Target, a lytic transglycosylase domain-containing protein from Xanthomonas (possibly a single domain of it): MLLEFMDLAQQCAPTVAPQTMAALVQVESGFNPYAVGVVDGRLARQPVNLEEAVATAQQLEAGGWNFSLGIAQVNRHNLPKYKLTYAQAFDACANLRVGRD

Starting binder, a 123-residue nanobody (VHH): QVQLQESGGGLVQAGGSLRLSCTASGRTSGIDVVGWFRQAPGKDREFVAAIQWGGGRTDNAGSVKGRFTISRDNAKNTVYLQMNSLKPEDTAVYYCAALAPPEPGSRVFKLYWGQGTQVTVSS

Predicted complex (target, then binder):
Amino acid sequence: MLLEFMDLAQQCAPTVAPQTMAALVQVESGFNPYAVGVVDGRLARQPVNLEEAVATAQQLEAGGWNFSLGIAQVNRHNLPKYKLTYAQAFDACANLRVGRD
Amino acid sequence: QVQLQESGGGLVQAGGSLRLSCTASGRTSGIDVVGWFRQAPGKDREFVAAIQWGGGRTDNAGSVKGRFTISRDNAKNTVYLQMNSLKPEDTAVYYCAALAPPEPGSRVFKLYWGQGTQVTVSS
């Protein structure tokens, strides 16, 4: 887990030291690439796969909620700037790249 | 706490129309959003449309734009998906889902699912 994460962080967000990225990701999601954090709320259970995560994000958007997605908890309002779909935002590499910014 | 029952699925010819219903029971006053998803054989479940329970806002997936309309009947605790100009690629099991708190007034959300209804579009 941690060694594999260090390699991913180096590839996907090379401008940040992998140890710094690991500390951030631990705090943000506990290394859960499917994590969804609701602003002023929470989920009863976090998604455990991509299908569930995307369905949850779609329903939260339809309800007008603000939320953050993925391993680095990228806010949903940043996704259009990087032209990411919800499914792509849960990809750990894409999430780390955007979360670095 | 929220139960969802889909109905209205069946076999229809391409170009035809079908209306799906999703009836909610239990603690329906807390429902925030109801949506429709579909799953074709060998594919992941995908978003189709959603409507705020209180009315107003609707969202549709691009793949069904202009063909499907989501609506709600206030008196019946029911959400409809009107499907027009049906195509064979619309063949799937259609699921309704509700975003709601397990406890009334809570800001803890859970996604509830129905059992699904089969839609088959023949060419």

The site comprised a helical stretch of the target from E51 to G63, the adjoining G64 and W65, and a loop from D40 to A44. Residues are numbered sequentially along each chain, not by an antibody scheme. All structures were computed, and every effect on binding was a call based on how a predicted interface was rated, not a measurement.

At the start, the binder's framework residues F37, R45, F47 and W113 covered target E51, A55, Q58 and Q59, with CDR3 residues A97, L99 and L111 gathered around target Q59. Binder residues 107 to 109 ran along the target loop, pairing backbone to backbone with R42 and A44. In CDR1, D32 hydrogen-bonded to target W65 and V33 rested on target A62, while R57 in CDR2 reached the backbone of target E61.

Each round swapped binder residues in the reference, the best design up to that point.

Round 1 tried G35→L, which was predicted to impair binding severely. This CDR1 glycine had only grazed target Q59, and the leucine variant could not be placed on the target with confidence. There was probably too little room for a bulky side chain so near the helix.

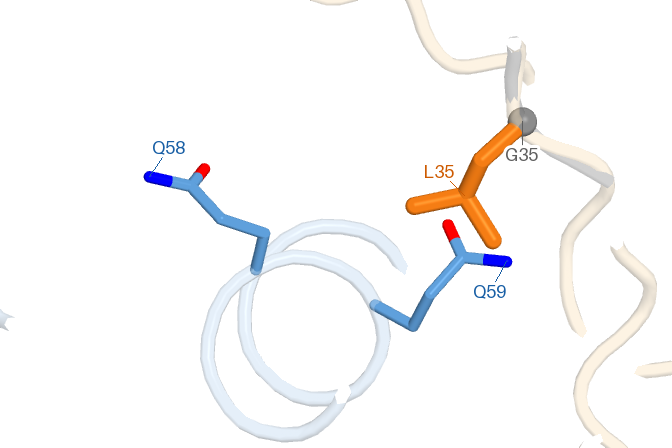
G35→L laid onto the earlier design's pose near target Q58 and Q59, with the old side chain gray, the new one orange and target residues blue. Throughout, dashed lines are the polar contacts of just the one model drawn; the description keeps to bonds found in a majority of the models.

With D32→G/L99→I/F109→M/L111→S in round 2, the modelled interaction got much weaker. The original residues had supplied the hydrogen bond to target W65 and packing against A55, Q59, L60 and W65. No reliable pose remained, and the loss could not be assigned to any one swap.

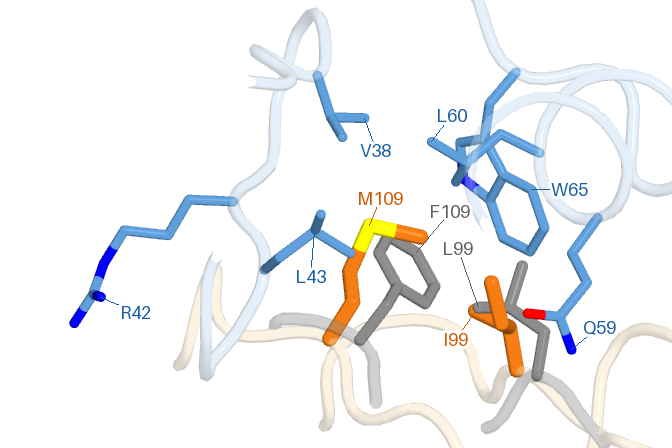
F109→M and L99→I beside target R42, L43, Q59, L60 and W65.

Q52→N, in round 3, was expected to hurt. This CDR2 glutamine had brushed target A62, G63 and G64, whereas asparagine brushed only A62 and G63. The amide, one carbon shorter, may have lacked reach, although such faint contacts explained little.

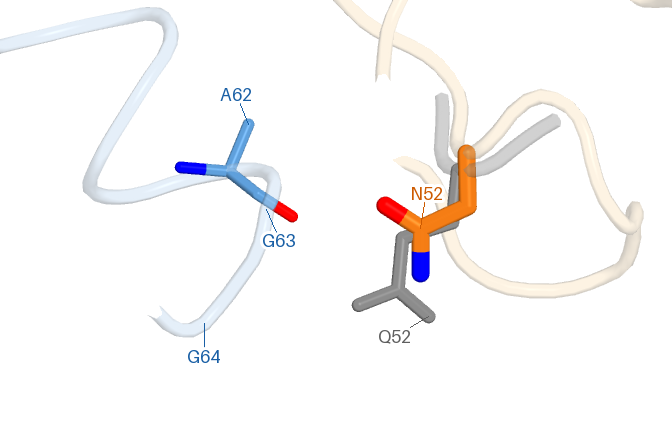
Q52→N next to target A62, G63 and G64.

Round 4 made the CDR3 swap E103→R and left predicted binding essentially unchanged. Neither side chain held a lasting contact with the target, which probably explained why reversing the charge mattered so little. The starting design remained the reference.

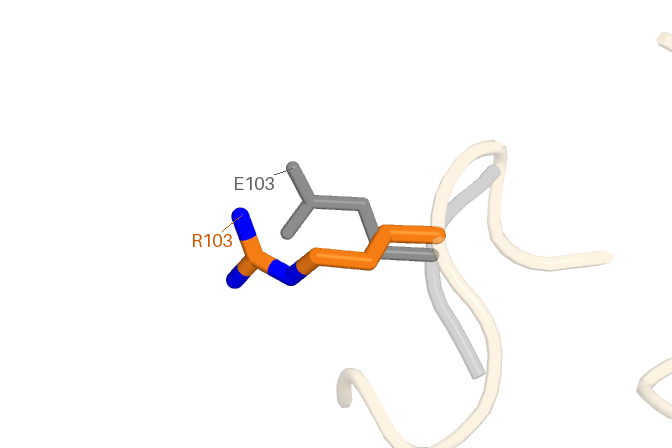
E103→R, with no target residue close enough to be drawn.

In round 5, G30→S/D32→N/A100→G/K110→D was predicted to impair binding greatly. Binder D32 had bonded to target W65 and K110 had skimmed target A44, while G30 and A100 had no persistent partner. The variant found no dependable placement. Altered charge or loop flexibility could have been responsible, but neither was tested separately.

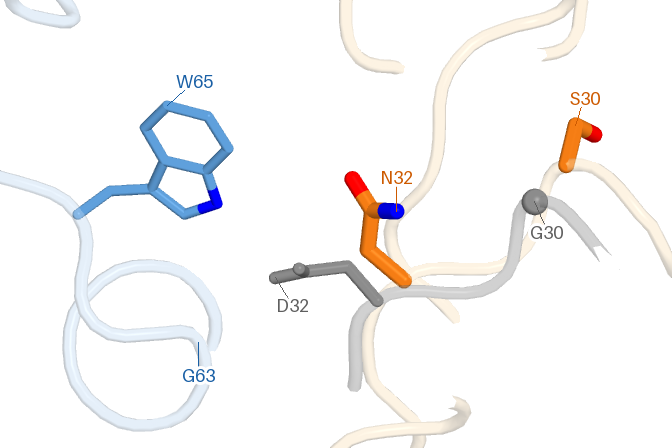
D32→N and G30→S near target G63 and W65.

Round 6 brought P102→I, and the modelled interaction got stronger. Proline and isoleucine both made only glancing contact with target A44, so the contacts did not explain the gain. Removing the proline ring may have let CDR3 settle differently. This design became the reference.

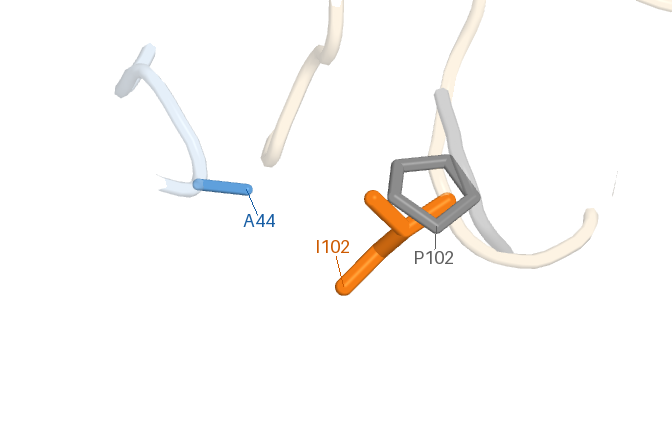
P102→I beside target A44.

V33→M/R57→M/I102→S/R107→K followed in round 7 and was expected to hurt badly. In the reference, V33 sat against target A62 and R107 paired with the backbone of target R42, while R57 and I102 touched the target only lightly. The variant's position was too uncertain to show which change mattered.

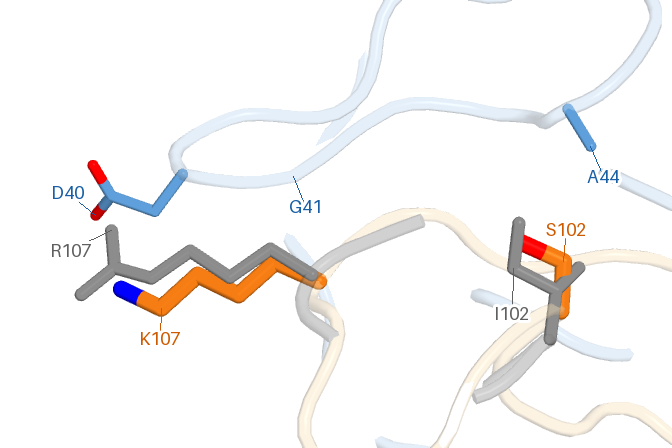
R107→K and I102→S near target D40, G41 and A44.

Round 8 tested R107→F alone, and the modelled interaction became far weaker, with no credible pose. The arginine's backbone bond to target R42 did not in principle need a particular side chain. Still, a flexible, positive residue plausibly suited the neighbourhood of the acidic target D40 better than an aromatic ring.

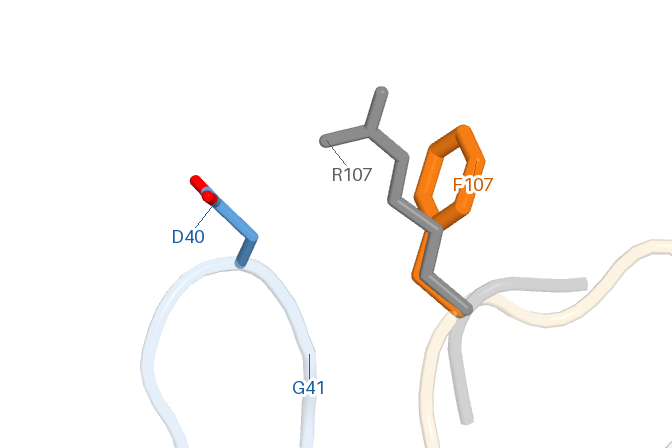
R107→F laid onto the earlier design's pose beside target D40 and G41.

F109→L, in round 9, was predicted to improve binding. Leucine kept the backbone bonds to target R42 and A44 and the packing against W65. Elsewhere, binder Q52 gained a hydrogen bond to the backbone of target A62. The smaller hydrophobic side chain may have let the binder seat more closely, and it was carried forward.

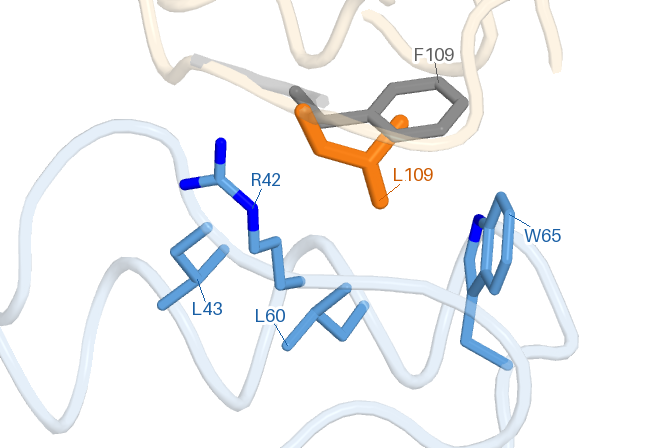
F109→L among target R42, L43, L60 and W65.

Round 10 combined G54→Y/P101→S/E103→R/V108→T and was expected to help. Positions 54, 101 and 103 had no stable target contact before or after. T108, similar in shape to valine but with a hydroxyl, lay against target R42 and A44 as V108 had, and binder D59 in CDR2 newly leaned on target A62. No swap could be credited individually, and E103→R had been neutral on its own earlier. All four entered the reference.

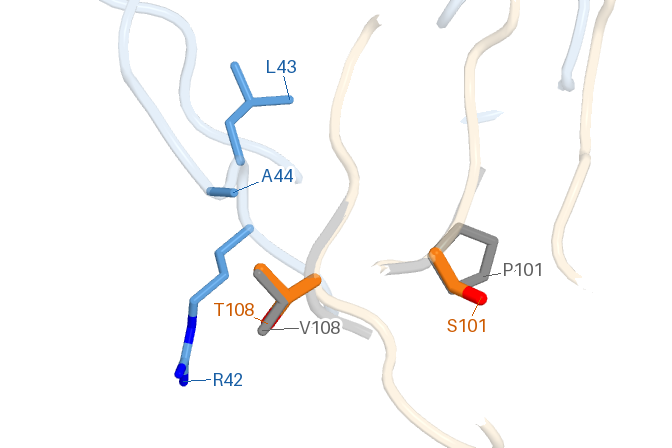
V108→T and P101→S near target R42, L43 and A44.

For V33→K in round 11, the prediction was sharply impaired binding. Valine had made a compact nonpolar contact with target A62, and the lysine variant could not be positioned reliably. A long, charged chain was probably a poor match for that small methyl group.

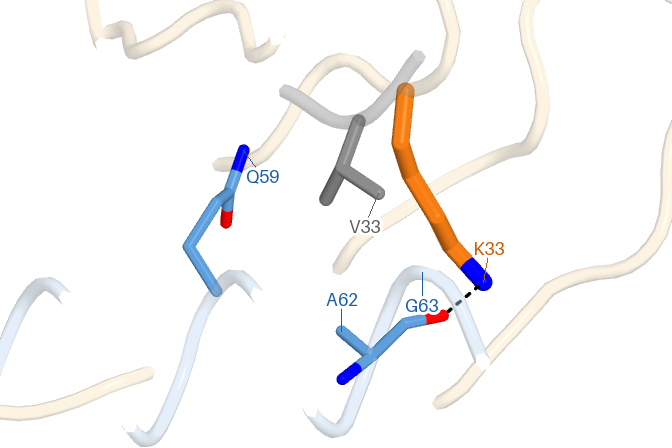
V33→K facing target Q59, A62 and G63.

Round 12, D32→Y/V33→P/D59→M/L99→I, made the modelled interaction much weaker. Y32 lost the hydrogen bond to target W65, and binder R57 lost the hold it had by then on target E61 and A62, including a salt bridge to E61. P33 lay against target A62 and G63, M59 against target E61 and A62, and I99 still met target Q59 and L60. Preserved packing apparently did not make up for the missing polar contacts, although the swaps could not be separated.

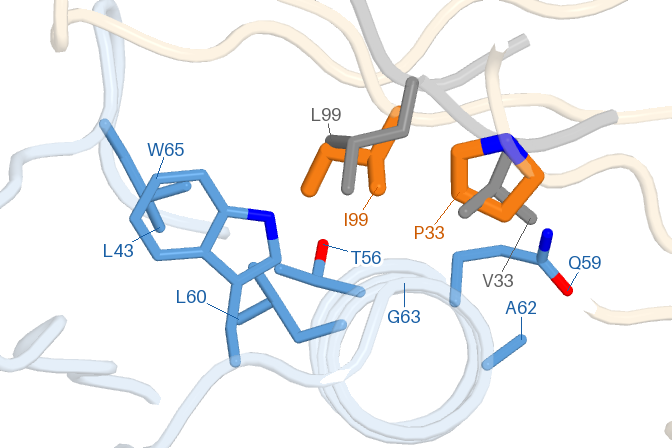
L99→I and V33→P with target Q59, L60, A62, G63 and W65.

In round 13, G35→S/L99→W/R107→Y/L109→R was expected to hurt considerably. S35 gained a hydrogen bond to target Q59, while W99 left Q59 and lay against target L43, L60 and W65. Y107 kept the backbone pairing with target R42 but lost the arginine's contacts with D40 and W65. R109 retained the leucine's contacts, though it brought a charge to a largely nonpolar spot. The binder's R57 salt bridge and D59 packing also disappeared, leaving several possible causes.

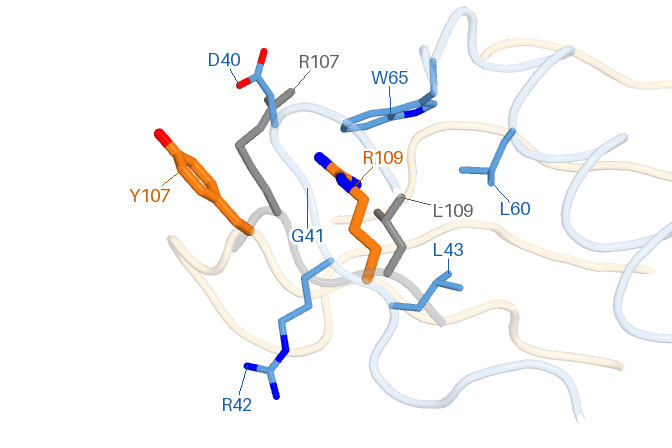
L109→R and R107→Y around target D40, R42, L43, L60 and W65.

Round 14 introduced V33→R, which was predicted to impair binding drastically. The valine's contact with target A62 gave way to a complex with no trustworthy arrangement. Together with the lysine result, this suggested that the position could not accommodate a long, positive side chain.

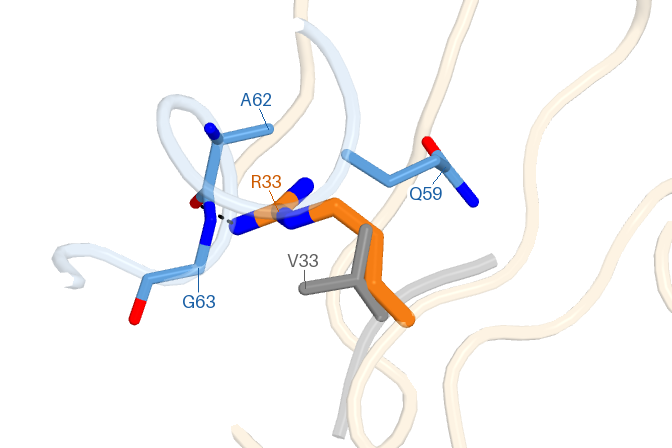
V33→R facing target Q59, A62 and G63.

With L111→T in round 15, the modelled interaction stayed about as strong. Leucine had covered target A55 and Q59, whereas threonine left A55 but both touched and hydrogen-bonded to Q59. Binder V33 gained contact with target G63, while A97 lost its bond to target Q59 and R57 lost its salt bridge and its contact with target A62. Gains and losses seemed to cancel, and the reference kept leucine.

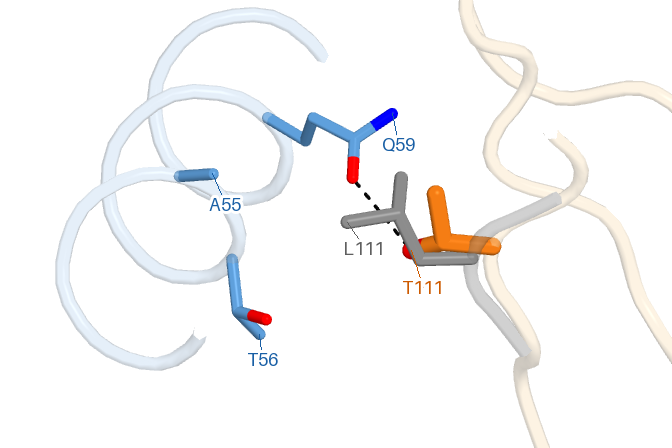
L111→T beside target A55, T56 and Q59.

V33→A/G35→S/L99→Q/L111→E, in round 16, was expected to hurt greatly, and it yielded no convincing pose. The set trimmed the side chain facing target A62, added a hydroxyl near target Q59, and put polar residues in place of the leucines covering target A55, Q59 and L60. Loss of nonpolar packing was a plausible collective cause.

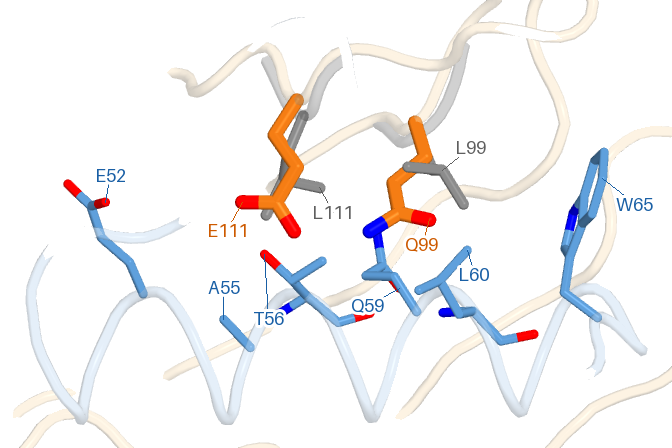
L99→Q and L111→E laid onto the earlier design's pose near target A55, T56, Q59, L60 and W65.

Round 17 tried L111→W, and the modelled interaction weakened. Tryptophan kept the contacts with target A55 and Q59 and added packing and a hydrogen bond with T56. Binder D32 and V33 gained contacts with target W65 and Q59 respectively, but framework W113 came off target A55. The large ring may have crowded out that neighbour, at a cost the new contacts did not repay.

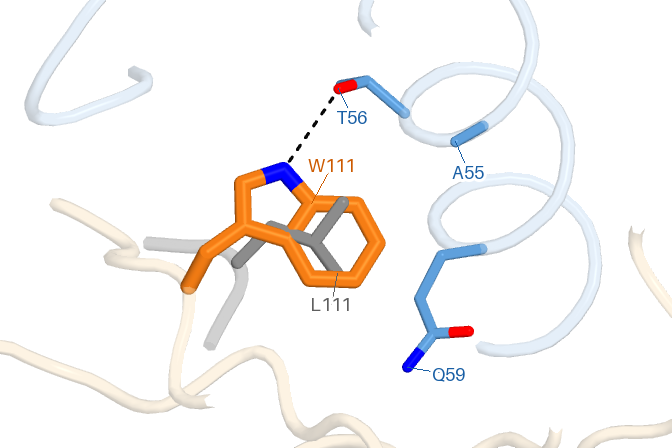
L111→W against target A55, T56 and Q59.

In round 18, Q52→W was predicted to impair binding heavily. Tryptophan preserved the hydrogen bond to the backbone of target A62 and, like binder V33, gained contact with target G63. Binder Q39 also bonded to target E51, but R57 let go of target E61 and A62. The bulky ring may have displaced CDR2, although R57 had lost some of those contacts in round 15 without a penalty.

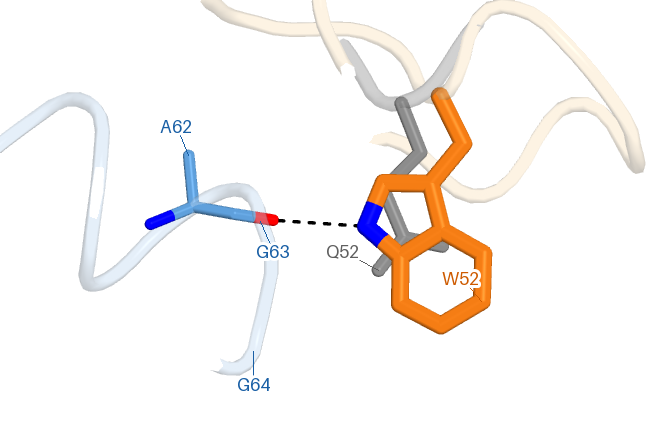
Q52→W next to target A62, G63 and G64.

D59→Q, in round 19, was expected neither to help nor to hurt. The binder's aspartate had sat close to the like charge of target E61, and glutamine replaced that pairing with a hydrogen bond while staying against target A62. Binder R57, however, lost its contacts with both residues, perhaps offsetting the benefit. The swap was not kept.

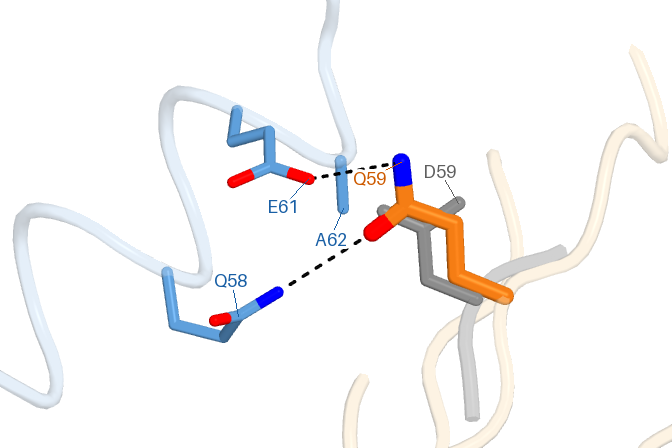
D59→Q near target Q58, E61 and A62.

The best design overall was the reference from round 10, carrying G54→Y/P101→S/P102→I/E103→R/V108→T/F109→L. Its interface was modelled with confidence, and it was predicted to bind far better than the start.

Final sequence: QVQLQESGGGLVQAGGSLRLSCTASGRTSGIDVVGWFRQAPGKDREFVAAIQWYGGRTDNAGSVKGRFTISRDNAKNTVYLQMNSLKPEDTAVYYCAALASIRPGSRTLKLYWGQGTQVTVSS

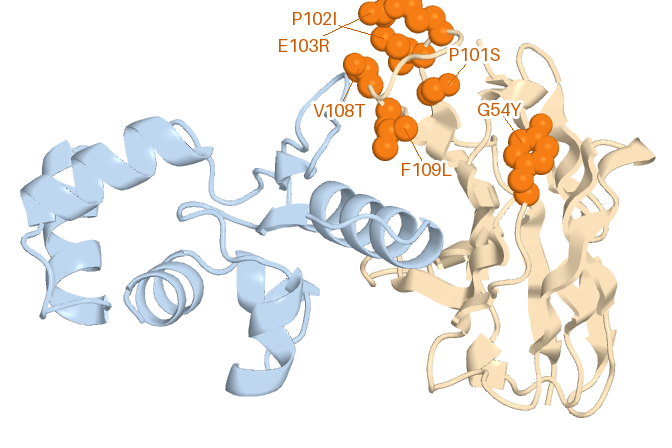
The whole final complex, with the target pale blue, the binder pale orange and side chains that differ from the start as orange spheres.

The predictions favored a binder that covered the target helix with nonpolar side chains and paired its CDR3 backbone with target R42 and A44. Binder F37, F47, L99, L111 and W113 provided the cover over target A55, Q58, Q59 and L60, with R45 at target E51 and A97 bonded to target Q59. Of these, only position 111 was varied alone, and it accepted leucine or threonine better than tryptophan. Along the target loop, the preferred binder residues were arginine at 107, by target D40, and leucine over phenylalanine at 109, against target W65. Isoleucine was favored over proline at binder position 102, for reasons the contacts did not reveal.

Near the end of the helix, the models favored a compact valine at binder position 33 and a glutamine at 52, both facing target A62, and glycine over leucine at 35. Binder D32 bonded to target W65 and R57 to target E61, although neither was swapped alone and the R57 contacts could be traded for a bond from glutamine at binder position 59. The swaps to avoid were long positive chains at 33, bulk at 35, 52 or 111, a shortened amide at 52 and phenylalanine at 107. Extra contacts did not by themselves improve predicted binding, particularly when a neighbouring residue lost its own.